Target, the POLO box domain of mouse serine/threonine-protein kinase PLK3: LLLQWVKTDQALLMLFSDGTVQVNFYGDHTKLILSGWEPLLVTFVARNRSACTYLASHLRQLGCSPDLRQRLRYALRLLRDQSP

Starting binder, a 123-residue nanobody: QVQLQESGGGLVQAGGSLRLSCTTSGRTYPTMAISWFRQAPGEEREFVGAIRLITDSTYYADSVKGRFTISRDNAKNTFYLQMNSLKTEDTAVYYCAANQRFSLRDESNYPYWGQGTQVTVSS

Predicted starting complex, target first:
């Protein structure tokens, strides 16, 4: 169930009742999906609809591509910047 | 659905310190926030502070900034409210609560609440 959404000039962020966050990026038609069950998973969906899923802990320890890092940082900042 | 239980309340002299605990059970999501509210007799419930789980960012009411600190222990599914430099006006029943909405200060956005723990600050 969609609980809330935020639209920016770059993306649509959607927040679901099961803890899922989906961010659709307008410019390149990519998506970032954060699923909120232990463990926390990060899924990146490329323009061609191919998808890779990562453990968030592995991304912190091993690093990730600049593309994924940039989008993840954007999503987390958007979540942090919502007015308390 | 998450369940919340506060503990650690009691009687403390002004200037003293007290640490409250909020133990969670059931399902939590990274998009949730855990918040503390308090209510003094005859007053409306007021926001004290919150932590957003996905970013670990914390937020505080102006009346407690610099004196209260929220932290977490993931291994114990427990959140703490460390209260320092306590004042008599901090006397209240303290509640922990959880929500999944962006607004943290509005108690109407919180579907899950603990039963509260009494904090009494004597002069």
């Amino acid at each position: 169930l969609l609980l809330q959404w935020v639209k920016t000039d770059q993306a649509l962020l959607m927040l679901f009742s099961d803890g899922t966050v989906q961010v659709n990026f307008y410019g390149d038609h990519t998506k970032l999906i954060l699923s909120g069950w232990e463990p926390l998973l990060v899924t990146f969906v490329a323009r061609n609809r191919s998808a890779c899923t990562y453990l968030a802990s592995h991304l912190r320890q091993l690093g990730c591509s600049p593309d994924l890092r940039q989008r993840l940082r954007y999503a987390l900042r958007l979540l942090r910047d919502q007015s308390p | 659905q998450v369940q919340l239980q506060e503990s650690g309340g009691g009687l403390v002299q002004a200037g003293g310190s007290l640490r409250l605990s909020c133990t969670t059970s059931g399902r939590t999501y990274p998009t949730m926030a855990i918040s503390w509210f308090r209510q003094a007799p005859g007053e409306e419930r007021e926001f004290v502070g919150a932590i957003r789980l996905i970013t670990d960012s914390t937020y505080y009411a102006d009346s407690v900034k610099g004196r209260f600190t929220i932290s977490r222990d993931n291994a114990k599914n427990t959140f703490y409210l460390q209260m320092n430099s306590l004042k008599t006006e901090d006397t209240a029943v303290y509640y922990c609560a959880a929500n999944q909405r962006f607004s943290l200060r509005d108690e109407s956005n919180y579907p899950y609440w603990g039963q509260g723990t009494q904090v009494t600050v004597s002069s």

The site on the target comprised strand residues including Gln4, Leu13 and Leu15, a helix bearing Leu76, Leu79 and Arg80, and loops around Asp18, Trp37 and Pro84. All structures and binding outcomes were computed, not measured. Numbering was sequential along each chain and followed no antibody scheme. Each round edited the best design so far, termed the incumbent.

Round 1 changed methionine 32 to glutamine, arginine 105 to leucine and serine 108 to aspartate. Only Arg105, in CDR3, had a steady target contact, with Pro84. In this variant, predicted binding was about as strong as in the starting design, which remained the incumbent. In CDR1, Gln32 reached target Leu15 as binder Thr31 left it, suggesting that gains and losses balanced.

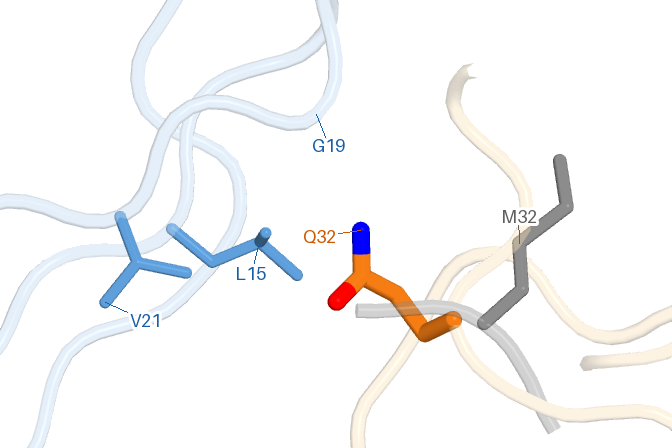
Methionine 32 (gray) to glutamine (orange), with target Leu15, Gly19 and Val21 in blue. Here and below, any dashes link polar atoms that lie close in one sampled model; only those that persist from model to model count as bonds in the text.

Round 2 changed tyrosine 29 to phenylalanine and threonine 31 to leucine in CDR1, and glutamine 100 to aspartate in CDR3. Tyr29 had touched target Asp18, Gly19 and Trp37, and Thr31 target Leu15; Gln100 had met target Leu3 and hydrogen-bonded to the Ser17 backbone. Applied together, the edits were predicted to be highly detrimental and were dropped. No reliable pose emerged. Aspartate's inability to donate a side-chain hydrogen bond may have contributed, but no edit was isolated.

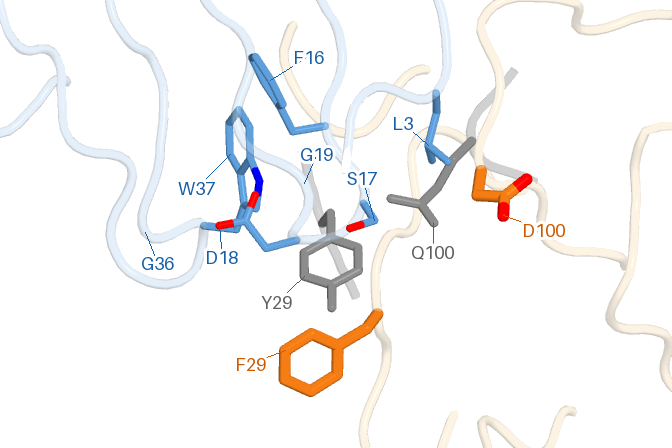
Glutamine 100 to aspartate and tyrosine 29 to phenylalanine, with target Leu3, Ser17, Asp18 and Trp37.

Round 3 changed arginine 105, which lay against target Pro84, to tryptophan. The edit left the predicted interaction essentially unchanged and was not kept. Trp105 retained that contact and added a hydrogen bond to the proline's backbone, suggesting a tolerant position with little to gain from a larger side chain.

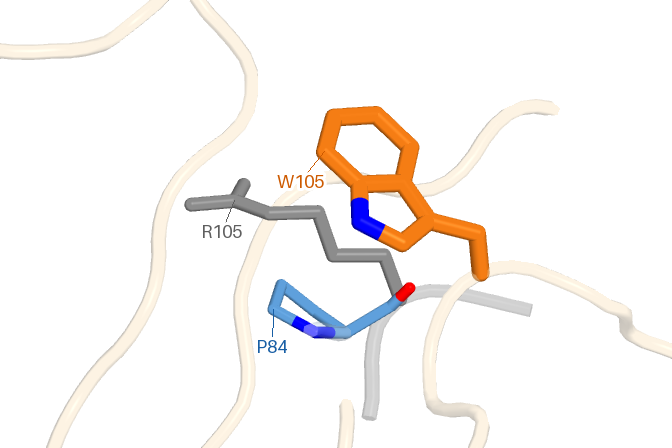
Arginine 105 to tryptophan, beside target Pro84.

Round 4 changed methionine 32 to glutamine, asparagine 99 to serine and arginine 105 to leucine. Met32 and CDR3 Asn99 had lacked steady contacts, while Arg105 had touched target Pro84. Predicted binding moved upward, and all three edits entered the incumbent. Gln32 met target Leu15 and hydrogen-bonded to the Gly19 backbone, and Leu105 stayed on target Pro84. Ser99 made no steady contact. Comparison with round 1 suggested that Ser99, or the retention of binder Ser108, helped indirectly, perhaps through loop positioning.

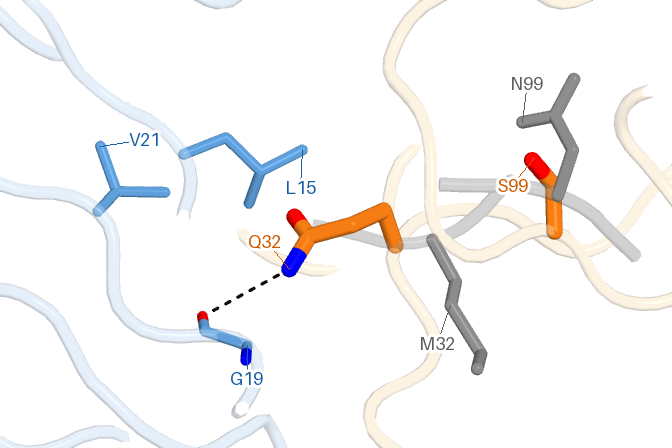
Methionine 32 to glutamine and asparagine 99 to serine, with target Leu15, Gly19 and Val21.

Round 5 changed serine 103 to leucine in CDR3, where the serine had only grazed target Ser83 and Pro84. In this variant, predicted binding was far weaker than in the incumbent, and the edit was discarded. The binder could not be placed with confidence, possibly because leucine crowded the end of the target chain.

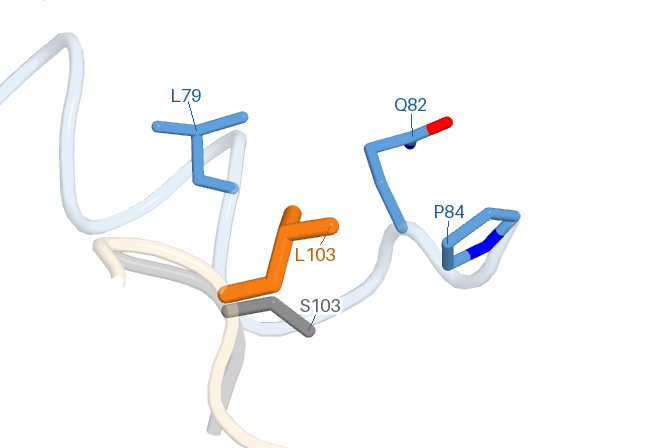
Serine 103 to leucine, with the earlier binder superposed on the new pose, near target Leu79, Gln82 and Pro84.

Round 6 changed proline 30 to lysine, isoleucine 54 to tryptophan and leucine 104 to tyrosine, one in each CDR. Pro30 had touched target Asp18 and Gly19; Ile54, target Val21, Leu40 and Leu79; and Leu104, target Pro84. The combination was predicted to be detrimental and was rejected. Trp54 spread onto target Leu34, Ser35 and Val42, while Lys30 and Tyr104 kept target Asp18 and Pro84, respectively. However, binder Gln32 and Asn74 lost hydrogen bonds to target Gly19 and Glu38, so added bulk may have displaced useful contacts.

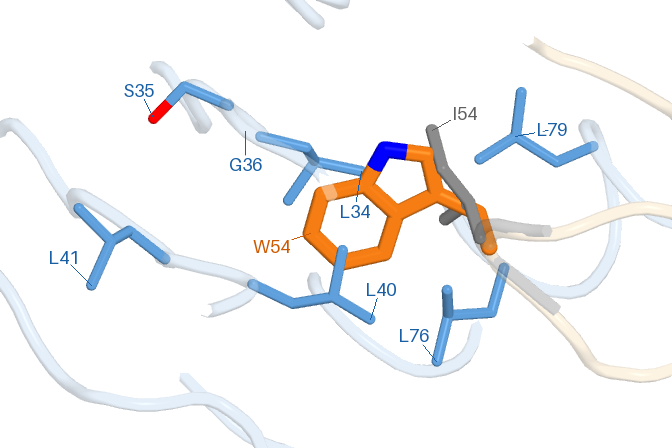
Isoleucine 54 to tryptophan, with target Leu34, Ser35, Leu40 and Leu79.

Round 7 changed proline 30 to histidine and arginine 101 to asparagine. Pro30 had rested on target Asp18 and Gly19, and CDR3 Arg101 had hydrogen-bonded to the target Leu3 backbone. The pair slightly strengthened the predicted interaction and was carried forward. His30 touched target Asp18, as binder Tyr29 now did, while Asn101 merely brushed target Gln4 and Leu15. These contacts did not clearly explain the gain.

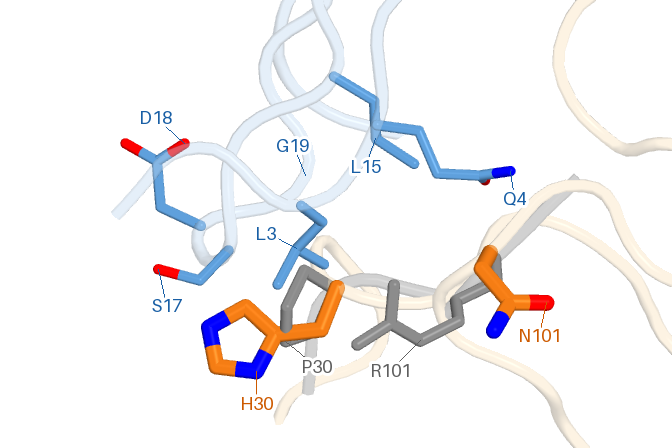
Proline 30 to histidine and arginine 101 to asparagine, with target Leu3, Gln4, Leu15 and Asp18.

Round 8 changed serine 57 to tyrosine in CDR2, where the serine had contacted target Arg80. Predicted binding fell steeply, and the incumbent stood. No dependable pose was obtained; an aromatic ring may have been too large to sit against the helix.

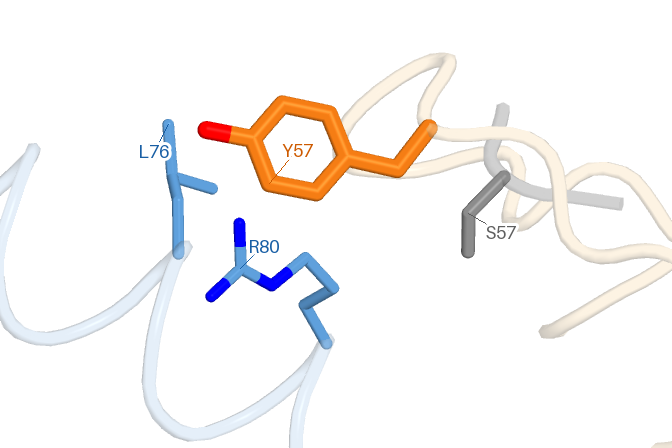
Serine 57 to tyrosine, with target Leu76 and Arg80.

Round 9 changed tyrosine 29 to valine, serine 57 to isoleucine and tyrosine 59 to tryptophan. The old residues had touched target Asp18, Arg80 and Pro84, respectively. Modelled binding was far weaker in this variant, which was set aside. Its pose was uncertain. Crowding at binder position 57 was again plausible, although the other edits could equally have been responsible.

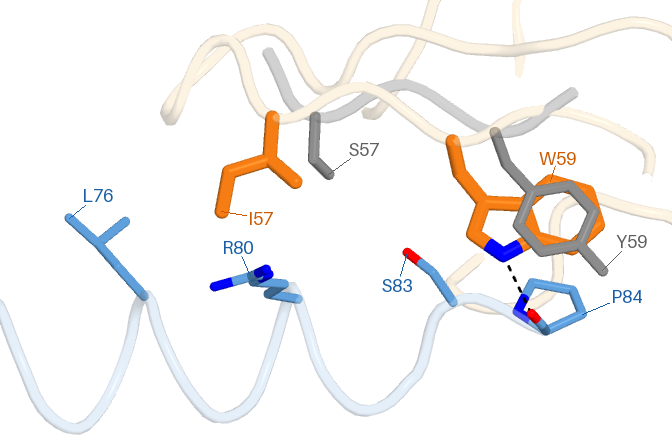
Tyrosine 59 to tryptophan and serine 57 to isoleucine, with target Leu76, Arg80 and Pro84.

Round 10 changed histidine 30, the CDR1 residue lying against target Asp18, to isoleucine. Applied to this binder, the edit was predicted to be highly beneficial and was adopted. Ile30 kept the same partner, binder Tyr29 drew back from it, and binder Gln100 hydrogen-bonded to the target Ser17 backbone. A branched, nonpolar side chain may have let the binder settle better against this target loop.

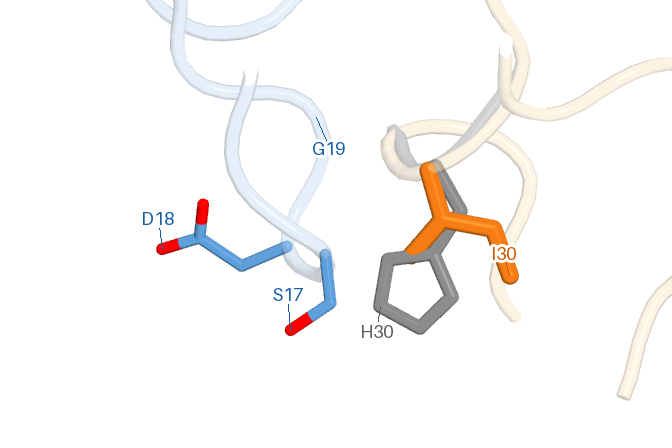
Histidine 30 to isoleucine, with target Ser17, Asp18 and Gly19.

Round 11 changed arginine 52 to tryptophan in CDR2. The arginine had hydrogen-bonded to the backbone of target Leu79 and Gln82. The edit greatly weakened the predicted interaction and was not retained. No trustworthy complex resulted, probably because a rigid indole could not replace arginine's reach and multiple donors at the end of the helix.

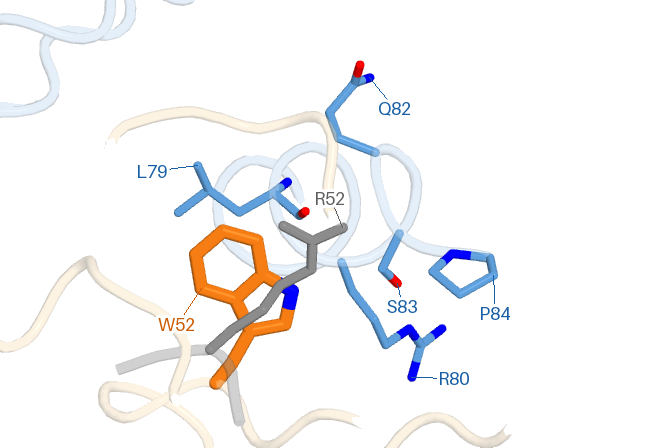
Arginine 52 to tryptophan, with target Leu79, Arg80 and Gln82.

Round 12 changed glutamine 32 to threonine. The glutamine had lain on target Leu15 and hydrogen-bonded to the Gly19 backbone. Predicted binding dropped sharply, so glutamine stayed. The new contacts could not be assigned reliably, but threonine, although polar, was probably too short to make the same bond.

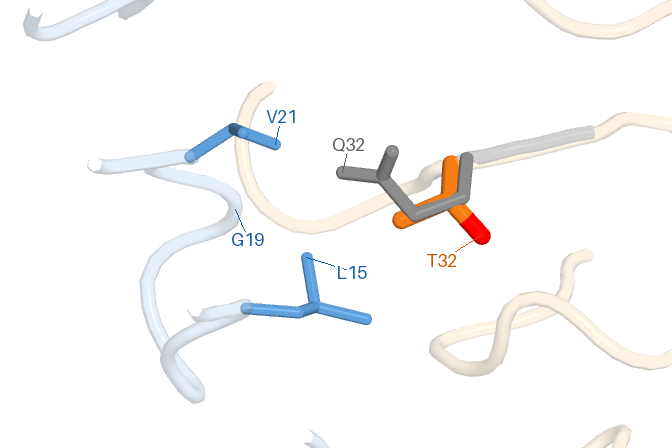
Glutamine 32 to threonine, with target Leu15, Gly19 and Val21.

Round 13 changed threonine 55 to tyrosine, tyrosine 59 to isoleucine and leucine 105 to phenylalanine. Thr55, in CDR2, had nestled against target Leu76, Leu79 and Arg80, and the other two against target Pro84. This variant was expected to bind far more weakly than the incumbent and was discarded. It had no well-defined pose. Tyr55 may have crowded the helix, though its effect was not separated from the others.

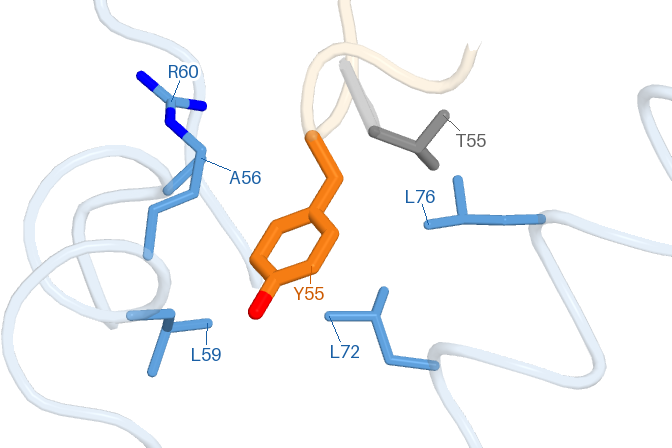
Threonine 55 to tyrosine, with the earlier binder superposed on the new pose, near target Leu59, Arg60, Leu72 and Leu76.

Round 14 changed tyrosine 29 to arginine and asparagine 101 to threonine. Tyr29 had skimmed target Asp18, Gly19 and Trp37, and Asn101 target Gln4 and Leu15. The edits were predicted to be roughly neutral and were not adopted. Both new side chains remained in only marginal contact, which probably explained the tolerance.

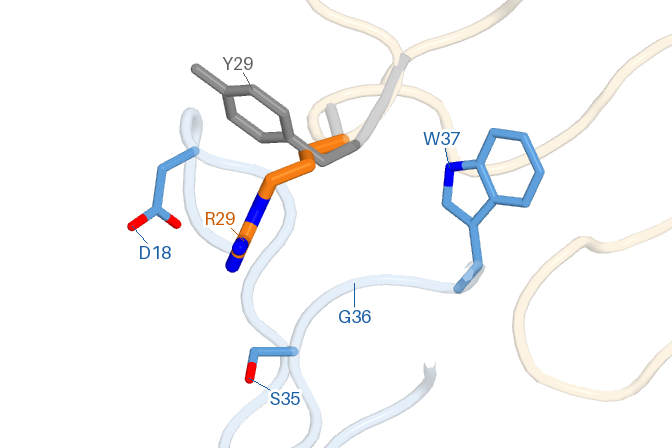
Tyrosine 29 to arginine, with target Asp18, Ser35, Gly36 and Trp37.

Round 15 changed leucine 53 to tryptophan, isoleucine 54 to glycine and threonine 55 to serine. Together, these CDR2 residues had covered target Trp37, Leu40, Leu76, Leu79 and Arg80. The edits severely weakened the predicted interaction and were rejected. No convincing placement was found; lost hydrophobic packing, a looser backbone or tryptophan's bulk could each have contributed.

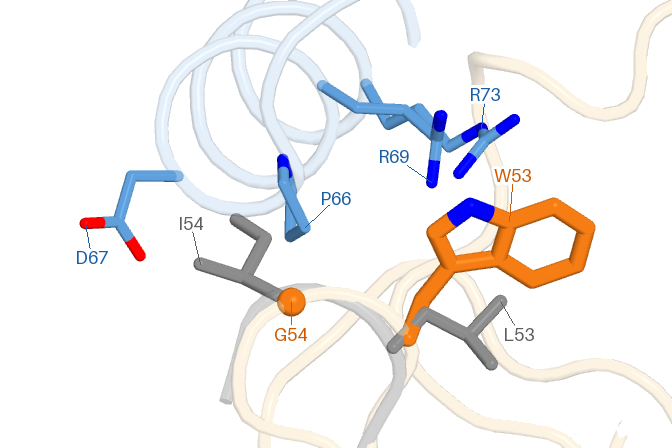
Isoleucine 54 to glycine and leucine 53 to tryptophan, with the earlier binder superposed on the new pose, near target Pro66, Asp67, Arg69 and Arg73.

The best design was that of round 10, which carried Ile30, Gln32, Ser99, Asn101 and Leu105. Its complex was modelled with confidence, and its predicted binding was far better than that of the starting design.

Final binder: QVQLQESGGGLVQAGGSLRLSCTTSGRTYITQAISWFRQAPGEEREFVGAIRLITDSTYYADSVKGRFTISRDNAKNTFYLQMNSLKTEDTAVYYCAASQNFSLLDESNYPYWGQGTQVTVSS

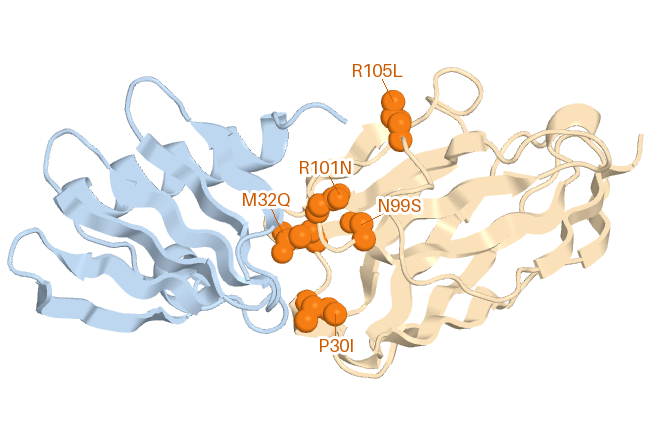
The final complex, with the target pale blue, the binder pale orange and side chains differing from the start as orange spheres.

Overall, the predictions favored isoleucine at binder position 30, against target Asp18, and long hydrogen-bond donors that reached the target backbone: binder Gln32 for Gly19, and binder Arg52 for Leu79 and Gln82. They also favored keeping the small serines at binder positions 57 and 103. Single edits supported each of these preferences.

Other features were inferred mainly from the modelled interface. Binder Leu53, Ile54 and Thr55 supplied medium-sized side chains to the largely hydrophobic surface between target Trp37 and the helix. Binder Phe102, never edited, bridged target Leu13, Leu15 and Leu79, while binder Tyr59, Leu104 and Leu105 gathered around target Pro84. Binder Thr28, Thr31 and Phe79 engaged target Trp37, and binder Asn74 and Gln100 hydrogen-bonded to target Glu38 and Ser17. Binder positions 29, 101 and 105 tolerated some variation. The predictions disfavored bulk at binder positions 57 and 103, threonine at 32, tryptophan at 52 and wholesale reshaping of residues 53 to 55.